# Fitting a nanobody to a helical patch on pyroglutamyl-peptidase I

How do you grip a surface where greasy side chains, small hydroxyls and charges sit side by side? That is the problem at this site on pyroglutamyl-peptidase I from Methylocapsa palsarum, where a helix lies beside a few strands. A binder has to cover the nonpolar parts without leaving polar groups stranded away from water.

Target sequence: MAERLQANLTGSSPIRILVTGFGSFPGVPQNPTARLVAALARQRARFVRLGVDLHLCVLPVTYFGAPETMEALISSLRPHAVLHFGYAVRRRAVCVETRALNHASVLRADANGSSPSRASIDEAPFVAVSALPYRRIAVSFRRAGLKSAVSIDAGDYVCNHIFLRSLMAMKTGAAGFVHIPPVRRAGQQRSALPSHRPDFETVGRAAFFAILETARSLRAAHARPPGLDPRAQGA

Starting nanobody: EVQLVESGGGLVQAGGSLRLFCAASGFAVSSYPMAWLRQAPGKRREWVALILRSGSTYYADSVKDRFTISRDNAKNTVSLQMNSLKPEDTAIYFCARSRGAKFDLWGQGTQVTVSS

Predicted structure:
């Protein structure tokens, strides 16, 4: 049984997944999601063996340039899913976003010092909902020992902006966004107090399995018999 | 007026090399992601290579390590160096600009024919 399930996961055409992290921005000179992308790149052979064609990019935290870069990657690679990993300084858990809002703050500058000129991001609906299995992804983070929850508020900054643009570019709606909380610094053994900050290795391991869960869900949806399509599973 | 014009195509023997050029007018190639795509007879158009605004490059698996996309901002051109050519590389090659999650501007294409 287990060996046959693993063979089914890897026994057909690879599932292409574009995974992004982000670079530095004001107040965050070292974004842990850029480090996460580097760590995932070292796991590429494992992903290939598991039937995942993993594509990686570190996006700048910019309103002008980063969306165009992400859209060009989507157009060129034609991934089956896009999964963004963003850093959320104020969050205390891994938050798997369910939706993006067509709204941006005009007050907060990006890494280039630019702000949106208007509150509306696109000619899209006010809300765009992810078709990825965000509840199962949140469970995969919890199984890895991280506090994790789904979230309905991706914010009004660059992360939400990119998420919306990805949802619009991915006609299937197969784009997701995971906000990771502050990560324990390398060599931080002197935290004498209980800390909800995960270590980086745990986040990296959890991200690996979240990518596999995404691939598994896409493969299962493709194999489903007609007439039994559970399109609402992520809702 | 914005325009892309490809050149440098031709007939080459298998194992040979060829360099394609894409000249842009009406916009700066450094301001957009730029791509090469190709279409073989009877097949759908397929993506070959991408260069981002940052200069980062990406390649289709079928051409990886044989083809190199590059950009010359002073001449306002994008080029594709094609080495170790195979008969399977025979196609019309198109230069395209990426905008809004699609390729919104295309050249007319240049024919590459690789003989065995």
């Amino acid at each position: 049984m287990a060996e046959r399930l693993q063979a089914n996961l890897t026994g057909s055409s690879p599932i292409r997944i574009l995974v992004t992290g982000f670079g530095s921005f004001p107040g965050v000179p070292q974004n842990p999601t850029a480090r996460l992308v580097a760590a995932l790149a070292r796991q590429r052979a494992r992903f290939v063996r598991l039937g995942v064609d993993l594509h990686l990019c570190v996006l700048p935290v910019t309103y002008f340039g980063a969306p165009e870069t992400m859209e060009a990657l989507i157009s060129s690679l034609r991934p089956h899913a896009v999964l963004h990993f963003g850093y959320a300084v104020r969050r205390r858990a891994v938050c798997v976003e369910t939706r993006a809002l067509n709204h941006a703050s005009v007050l907060r500058a990006d890494a280039n010092g630019s702000s949106p000129s208007r509150a509306s991001i696109d000619e899209a609906p006010f809300v765009a909902v992810s078709a990825l299995p965000y509840r199962r992804i949140a469970v995969s983070f919890r199984r890895a020992g991280l506090k994790s929850a789904v979230s309905i508020d991706a914010g009004d900054y660059v992360c939400n902006h990119i998420f919306l643009r990805s949802l619009m570019a991915m006609k299937t709606g197969a784009a997701g966004f995971v906000h990771i909380p502050p990560v324990r610094r390398a060599g931080q053994q002197r935290s004498a107090l209980p800390s909800h900050r995960p270590d980086f290795e745990t986040v990296g391991r959890a991200a690996f399995f979240a990518i596999l869960e995404t691939a598994r869900s896409l493969r299962a949806a493709h194999a489903r018999p007609p007439g039994l399509d559970p399109r609402a599973q992520g809702a | 007026e914005v325009q892309l014009v490809e050149s440098g195509g031709g007939l080459v023997q298998a194992g040979g090399s060829l360099r394609l050029f894409c000249a842009a007018s009406g916009f700066a190639v450094s301001s957009y992601p730029m791509a090469w795509l190709r279409q073989a007879p009877g097949k759908r158009r397929e993506w070959v290579a991408l260069i981002l605004r940052s200069g980062s490059t990406y390649y289709a698996d079928s051409v990886k390590d044989r083809f190199t996309i590059s950009r010359d901002n002073a001449k306002n051109t994008v080029s594709l160096q094609m080495n170790s050519l195979k008969p399977e590389d025979t196609a019309i090659y198109f230069c395209a600009r990426s905008r809004g999650a699609k390729f919104d501007l295309w050249g007319q294409g240049t024919q590459v024919t690789v003989s065995s």

Every structure and effect on binding here is a prediction model's presumably sensible guess, and none is measured. Residues are numbered sequentially along each chain, without an antibody numbering scheme.

The target's helix presents E68, T69, E71, A72, L73, S75, S76 and L77, while its strands present R16, D53, H55, L56 and C57. The starting nanobody meets the helix with all three CDR loops and framework residue W47. Each design mutates the current lead, the best nanobody so far, and is compared with it.

## Design 1: F103→E

Problem: What happens when the phenylalanine in CDR3 becomes an acid?

Solution: F103→E is far less likely to bind, by the model. The ring rests against target S75, whereas the mutant has no reliable docked position. Giving up that packing and bringing a charge to the interface may both be costly.

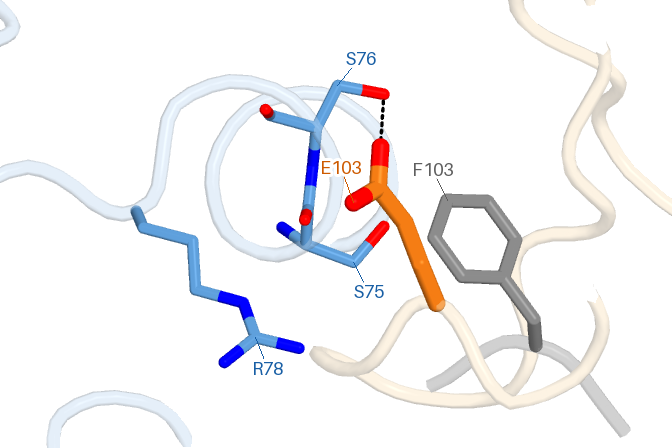
F103→E near target S75, S76 and R78, with the old side chain in gray, the new one in orange and target residues in blue. Throughout, dashed lines are the polar contacts of just the one model drawn; the text goes by what most predictions agree on, which may be fewer bonds.

## Design 2: P33→L and L50→M

Problem: How do different hydrophobic side chains fare in CDR1 and CDR2?

Solution: P33→L with L50→M is predicted to destabilize the complex severely. In the lead, both residues touch target A72, and L50 also meets target L73. The model cannot place the mutant confidently, and this design alone cannot separate the two mutations.

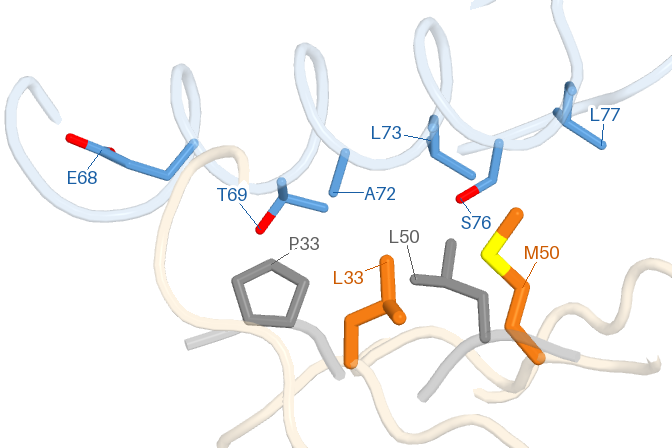
P33→L and L50→M near target T69, A72 and L73.

## Design 3: G100→P and F103→W

Problem: What comes of giving CDR3 a proline and a larger aromatic ring?

Solution: G100→P with F103→W underperforms badly in silico. G100 only grazes target E71 and F103 leans on target S75, but the mutant finds no convincing pose. Proline restricts the backbone and tryptophan needs more room, so either could be responsible.

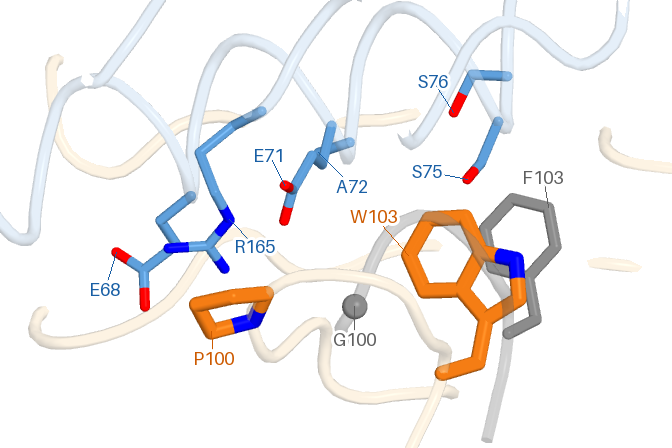
G100→P and F103→W near target E71, A72 and S75.

## Design 4: L50→M

Problem: What does the CDR2 methionine do by itself?

Solution: L50→M is predicted to be very harmful. Leucine's packing against target A72 and L73 gives way to an uncertain pose. Both side chains are hydrophobic, which suggests that leucine's compact, branched shape matters. This mutation could account for design 2, leaving the effect of P33→L unknown.

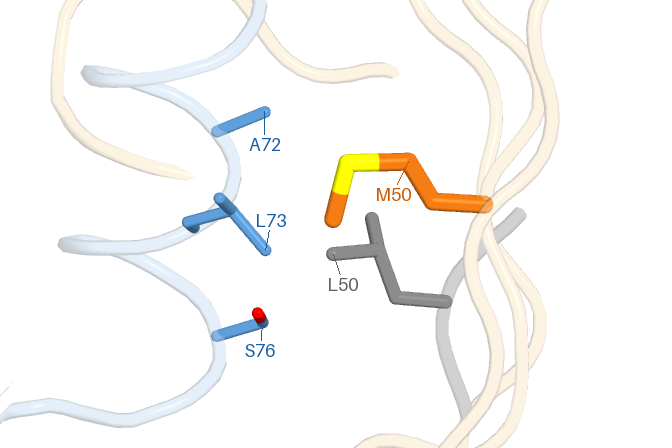
L50→M near target A72, L73 and S76.

## Design 5: Y58→V

Problem: How does valine compare with the tyrosine in CDR2?

Solution: By the model, Y58→V is much less likely to bind. Tyrosine lies against target L73, and with valine the nanobody has no dependable placement. The short side chain probably cannot cover the same surface.

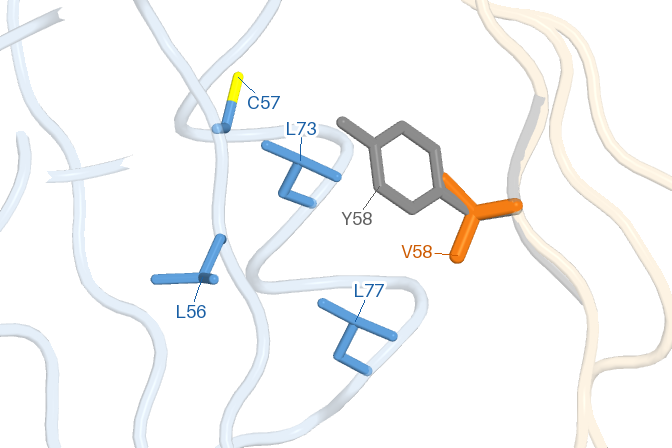
Y58→V laid onto the earlier design's pose, near target L56, L73 and L77.

## Design 6: F103→N

Problem: What does a small, neutral amide do in place of the CDR3 phenylalanine?

Solution: F103→N outperforms the starting nanobody by a wide margin in silico and becomes the current lead. Asparagine still packs against target S75, and adds hydrogen bonds to that residue's backbone and to target S76. Unlike phenylalanine or glutamate, an amide can both donate and accept hydrogen bonds, which plausibly suits these serines.

Other contacts move too. Nanobody W47 picks up target L73 as Y58 loses it, and L52 reaches target E68. Nanobody D61 leaves the like-charged target D53, although nanobody R44 approaches the like-charged target R16.

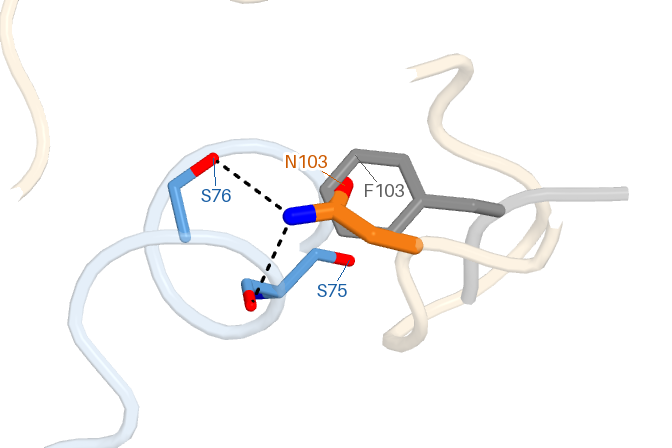
F103→N beside target S75 and S76.

## Design 7: R53→Q

Problem: What follows when the CDR2 arginine becomes a neutral glutamine?

Solution: R53→Q is predicted to stabilize the complex and joins N103 in the current lead. Arginine packs against target E68, forming a salt bridge and a backbone hydrogen bond with it. Glutamine instead hydrogen-bonds to target T69, and the pose shifts.

Nanobody L52 and Y58 now take over target L73 from W47, Y58 hydrogen-bonds to the backbone of target L56, and nanobody R44 moves away from target R16. The better overall seating seems to be worth more than the salt bridge.

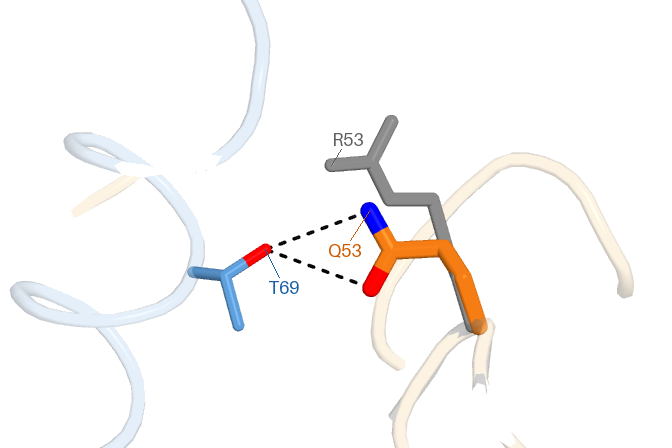
R53→Q beside target T69, with the old binder laid onto the new pose.

## Design 8: L52→F

Problem: How does an aromatic ring fare at position 52 in CDR2?

Solution: L52→F is predicted to be strongly harmful. Leucine fits against target T69 and L73, while the phenylalanine version cannot be docked with confidence. The rigid ring may be too bulky for this spot.

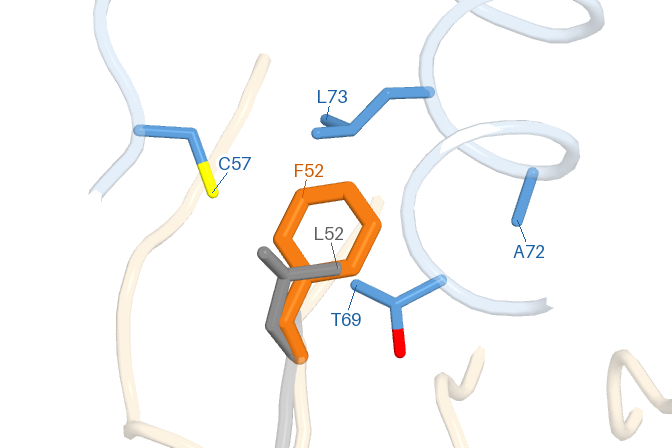
L52→F laid onto the earlier design's pose, near target C57, T69 and L73.

## Design 9: G100→L

Problem: What happens when the CDR3 glycine gains a branched side chain?

Solution: G100→L falls far short of the current lead in silico. Glycine makes a backbone-to-backbone hydrogen bond with target A72, whereas leucine merely brushes target E68 and E71. Neighboring A101 also loses its backbone hydrogen bond to target S75.

New contacts from nanobody W47 to target S76 and from L50 to target A72 do not compensate. Having no side chain probably lets glycine bring the loop close to the helix.

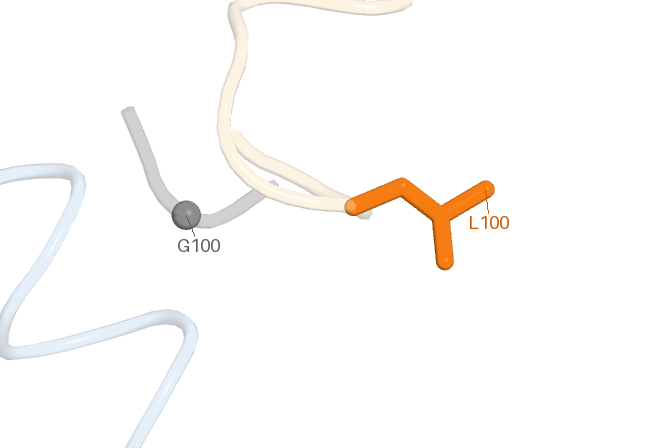
G100→L, with the old binder laid onto the new pose and no target residue close enough to be drawn.

## Design 10: L50→D and G100→A

Problem: What do an acid in CDR2 and an extra methyl in CDR3 do together?

Solution: L50→D with G100→A is far less likely to bind, according to the model. The lead has L50 on target L73 and G100 bonded to target A72, but no trustworthy pose emerges for the mutant. Aspartate is a poor partner for leucine, and alanine might disturb the loop. Their separate costs are unknown.

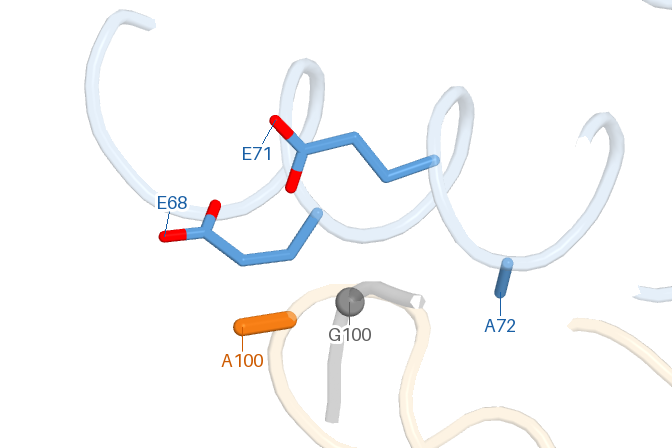
G100→A laid onto the earlier design's pose, near target E68, E71 and A72.

## Design 11: G100→Y

Problem: How does a large, partly polar ring behave at position 100 in CDR3?

Solution: G100→Y is predicted to destabilize the complex greatly. Tyrosine only skims target E71, and the backbone hydrogen bonds from nanobody residues 100 and 101 to target A72 and S75 disappear. Nanobody L50 and A101 gain some packing, but the shared losses with leucine suggest that this loop works through its backbone.

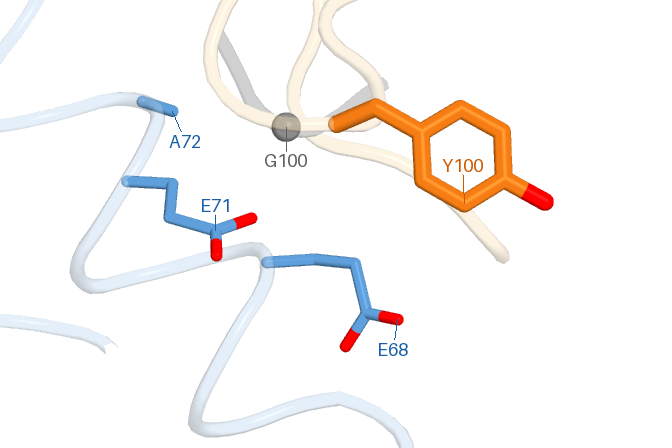
G100→Y near target E68, E71 and A72.

## Design 12: Y58→L

Problem: What changes when leucine replaces the CDR2 tyrosine?

Solution: Y58→L underperforms heavily in silico. Tyrosine covers target L73 and L77 while hydrogen-bonding to the backbone of target L56. Leucine makes only glancing contact with target T69 and L73.

The pose shifts, breaking nanobody Q53's hydrogen bond to target T69 and D61's salt bridge with target R16. Tyrosine's reach and hydroxyl appear to help hold the wider interface in place.

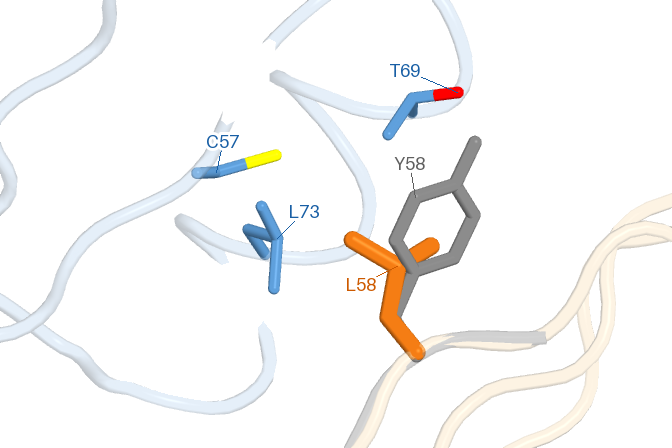
Y58→L near target C57, T69 and L73, with the old binder laid onto the new pose.

## Design 13: L52→I and Y58→N

Problem: How does CDR2 respond to an isoleucine and an asparagine together?

Solution: The pair L52→I and Y58→N is predicted to be very harmful. Isoleucine keeps leucine's contacts with target T69 and L73 and adds target C57. Asparagine hydrogen-bonds to target H55 and still touches target L77, but lacks tyrosine's contacts with target L56 and L73. Nanobody S54 also engages target V58.

The new contacts leave the size of the drop unexplained. Losing tyrosine is a plausible cause given designs 5 and 12, though it is not isolated here.

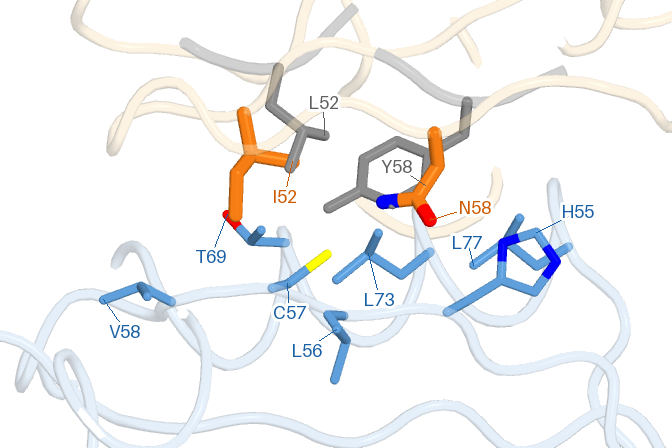
L52→I and Y58→N near target H55, C57, T69, L73 and L77.

## Design 14: A101→G

Problem: What does removing a methyl group from CDR3 do?

Solution: A101→G is less likely to bind, by the model. This residue's backbone hydrogen bond moves from target S75 to E71, while that of nanobody G100 moves from target A72 to E68. Each slips about a turn along the helix, suggesting that alanine helps keep the loop in register.

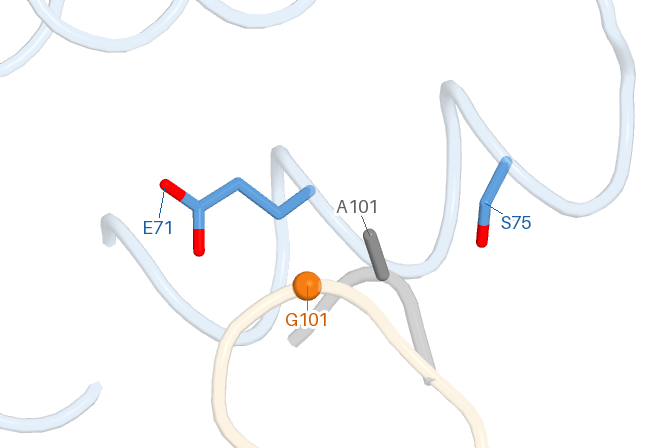
A101→G near target E71 and S75.

## Design 15: L52→I and N103→Q

Problem: What comes of pairing the CDR2 isoleucine with a longer amide in CDR3?

Solution: L52→I with N103→Q is predicted to be helpful, and both enter the current lead. Isoleucine keeps the contact with target T69 but gives up L73. Position 103 has no persistent target contact either before or after, so asparagine's earlier hydrogen bonds have already faded. The contacts do not explain the gain, and neither mutation can take sole credit.

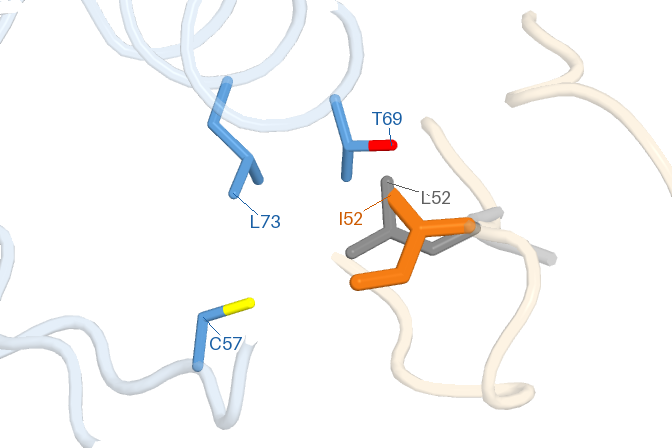
L52→I near target C57, T69 and L73.

## What this target wants

The best design overall is design 15, carrying L52→I, R53→Q and F103→Q. It far outperforms the starting nanobody in silico, with a confidently predicted interface.

Final nanobody: EVQLVESGGGLVQAGGSLRLFCAASGFAVSSYPMAWLRQAPGKRREWVALIIQSGSTYYADSVKDRFTISRDNAKNTVSLQMNSLKPEDTAIYFCARSRGAKQDLWGQGTQVTVSS

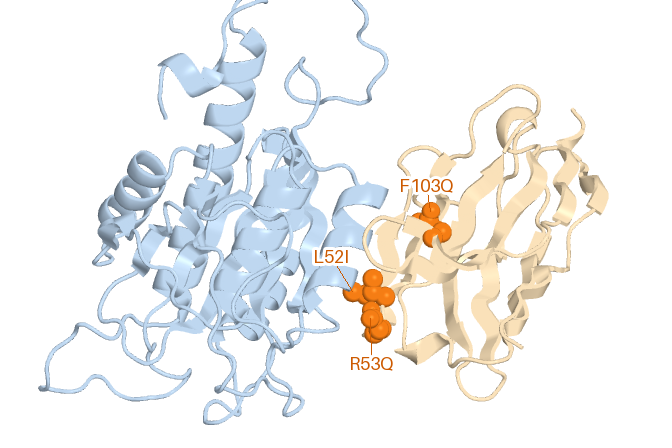
The final complex, with the target in pale blue, the binder in pale orange and side chains that differ from the start as orange spheres.

The predictions favor closely fitted hydrophobic groups along the helix: nanobody P33 on target A72, W47 on target S76 and L77, L50 on target L73, and isoleucine or leucine at 52 on target T69. Nanobody Y58 links helix and strand, covering target L73 and L77 while bonding to the backbone of target L56.

In CDR3, they favor G100 and A101, whose backbones bond to target A72 and S75. Neutral amides are preferred at nanobody position 53, facing target T69, and at 103, even without a lasting contact there. Nanobody D61 pairs with target R16, although it stays near the like-charged target D53.

The model disfavors bulk at 100, glycine at 101, methionine at 50, phenylalanine at 52, glutamate at 103 and smaller replacements for Y58.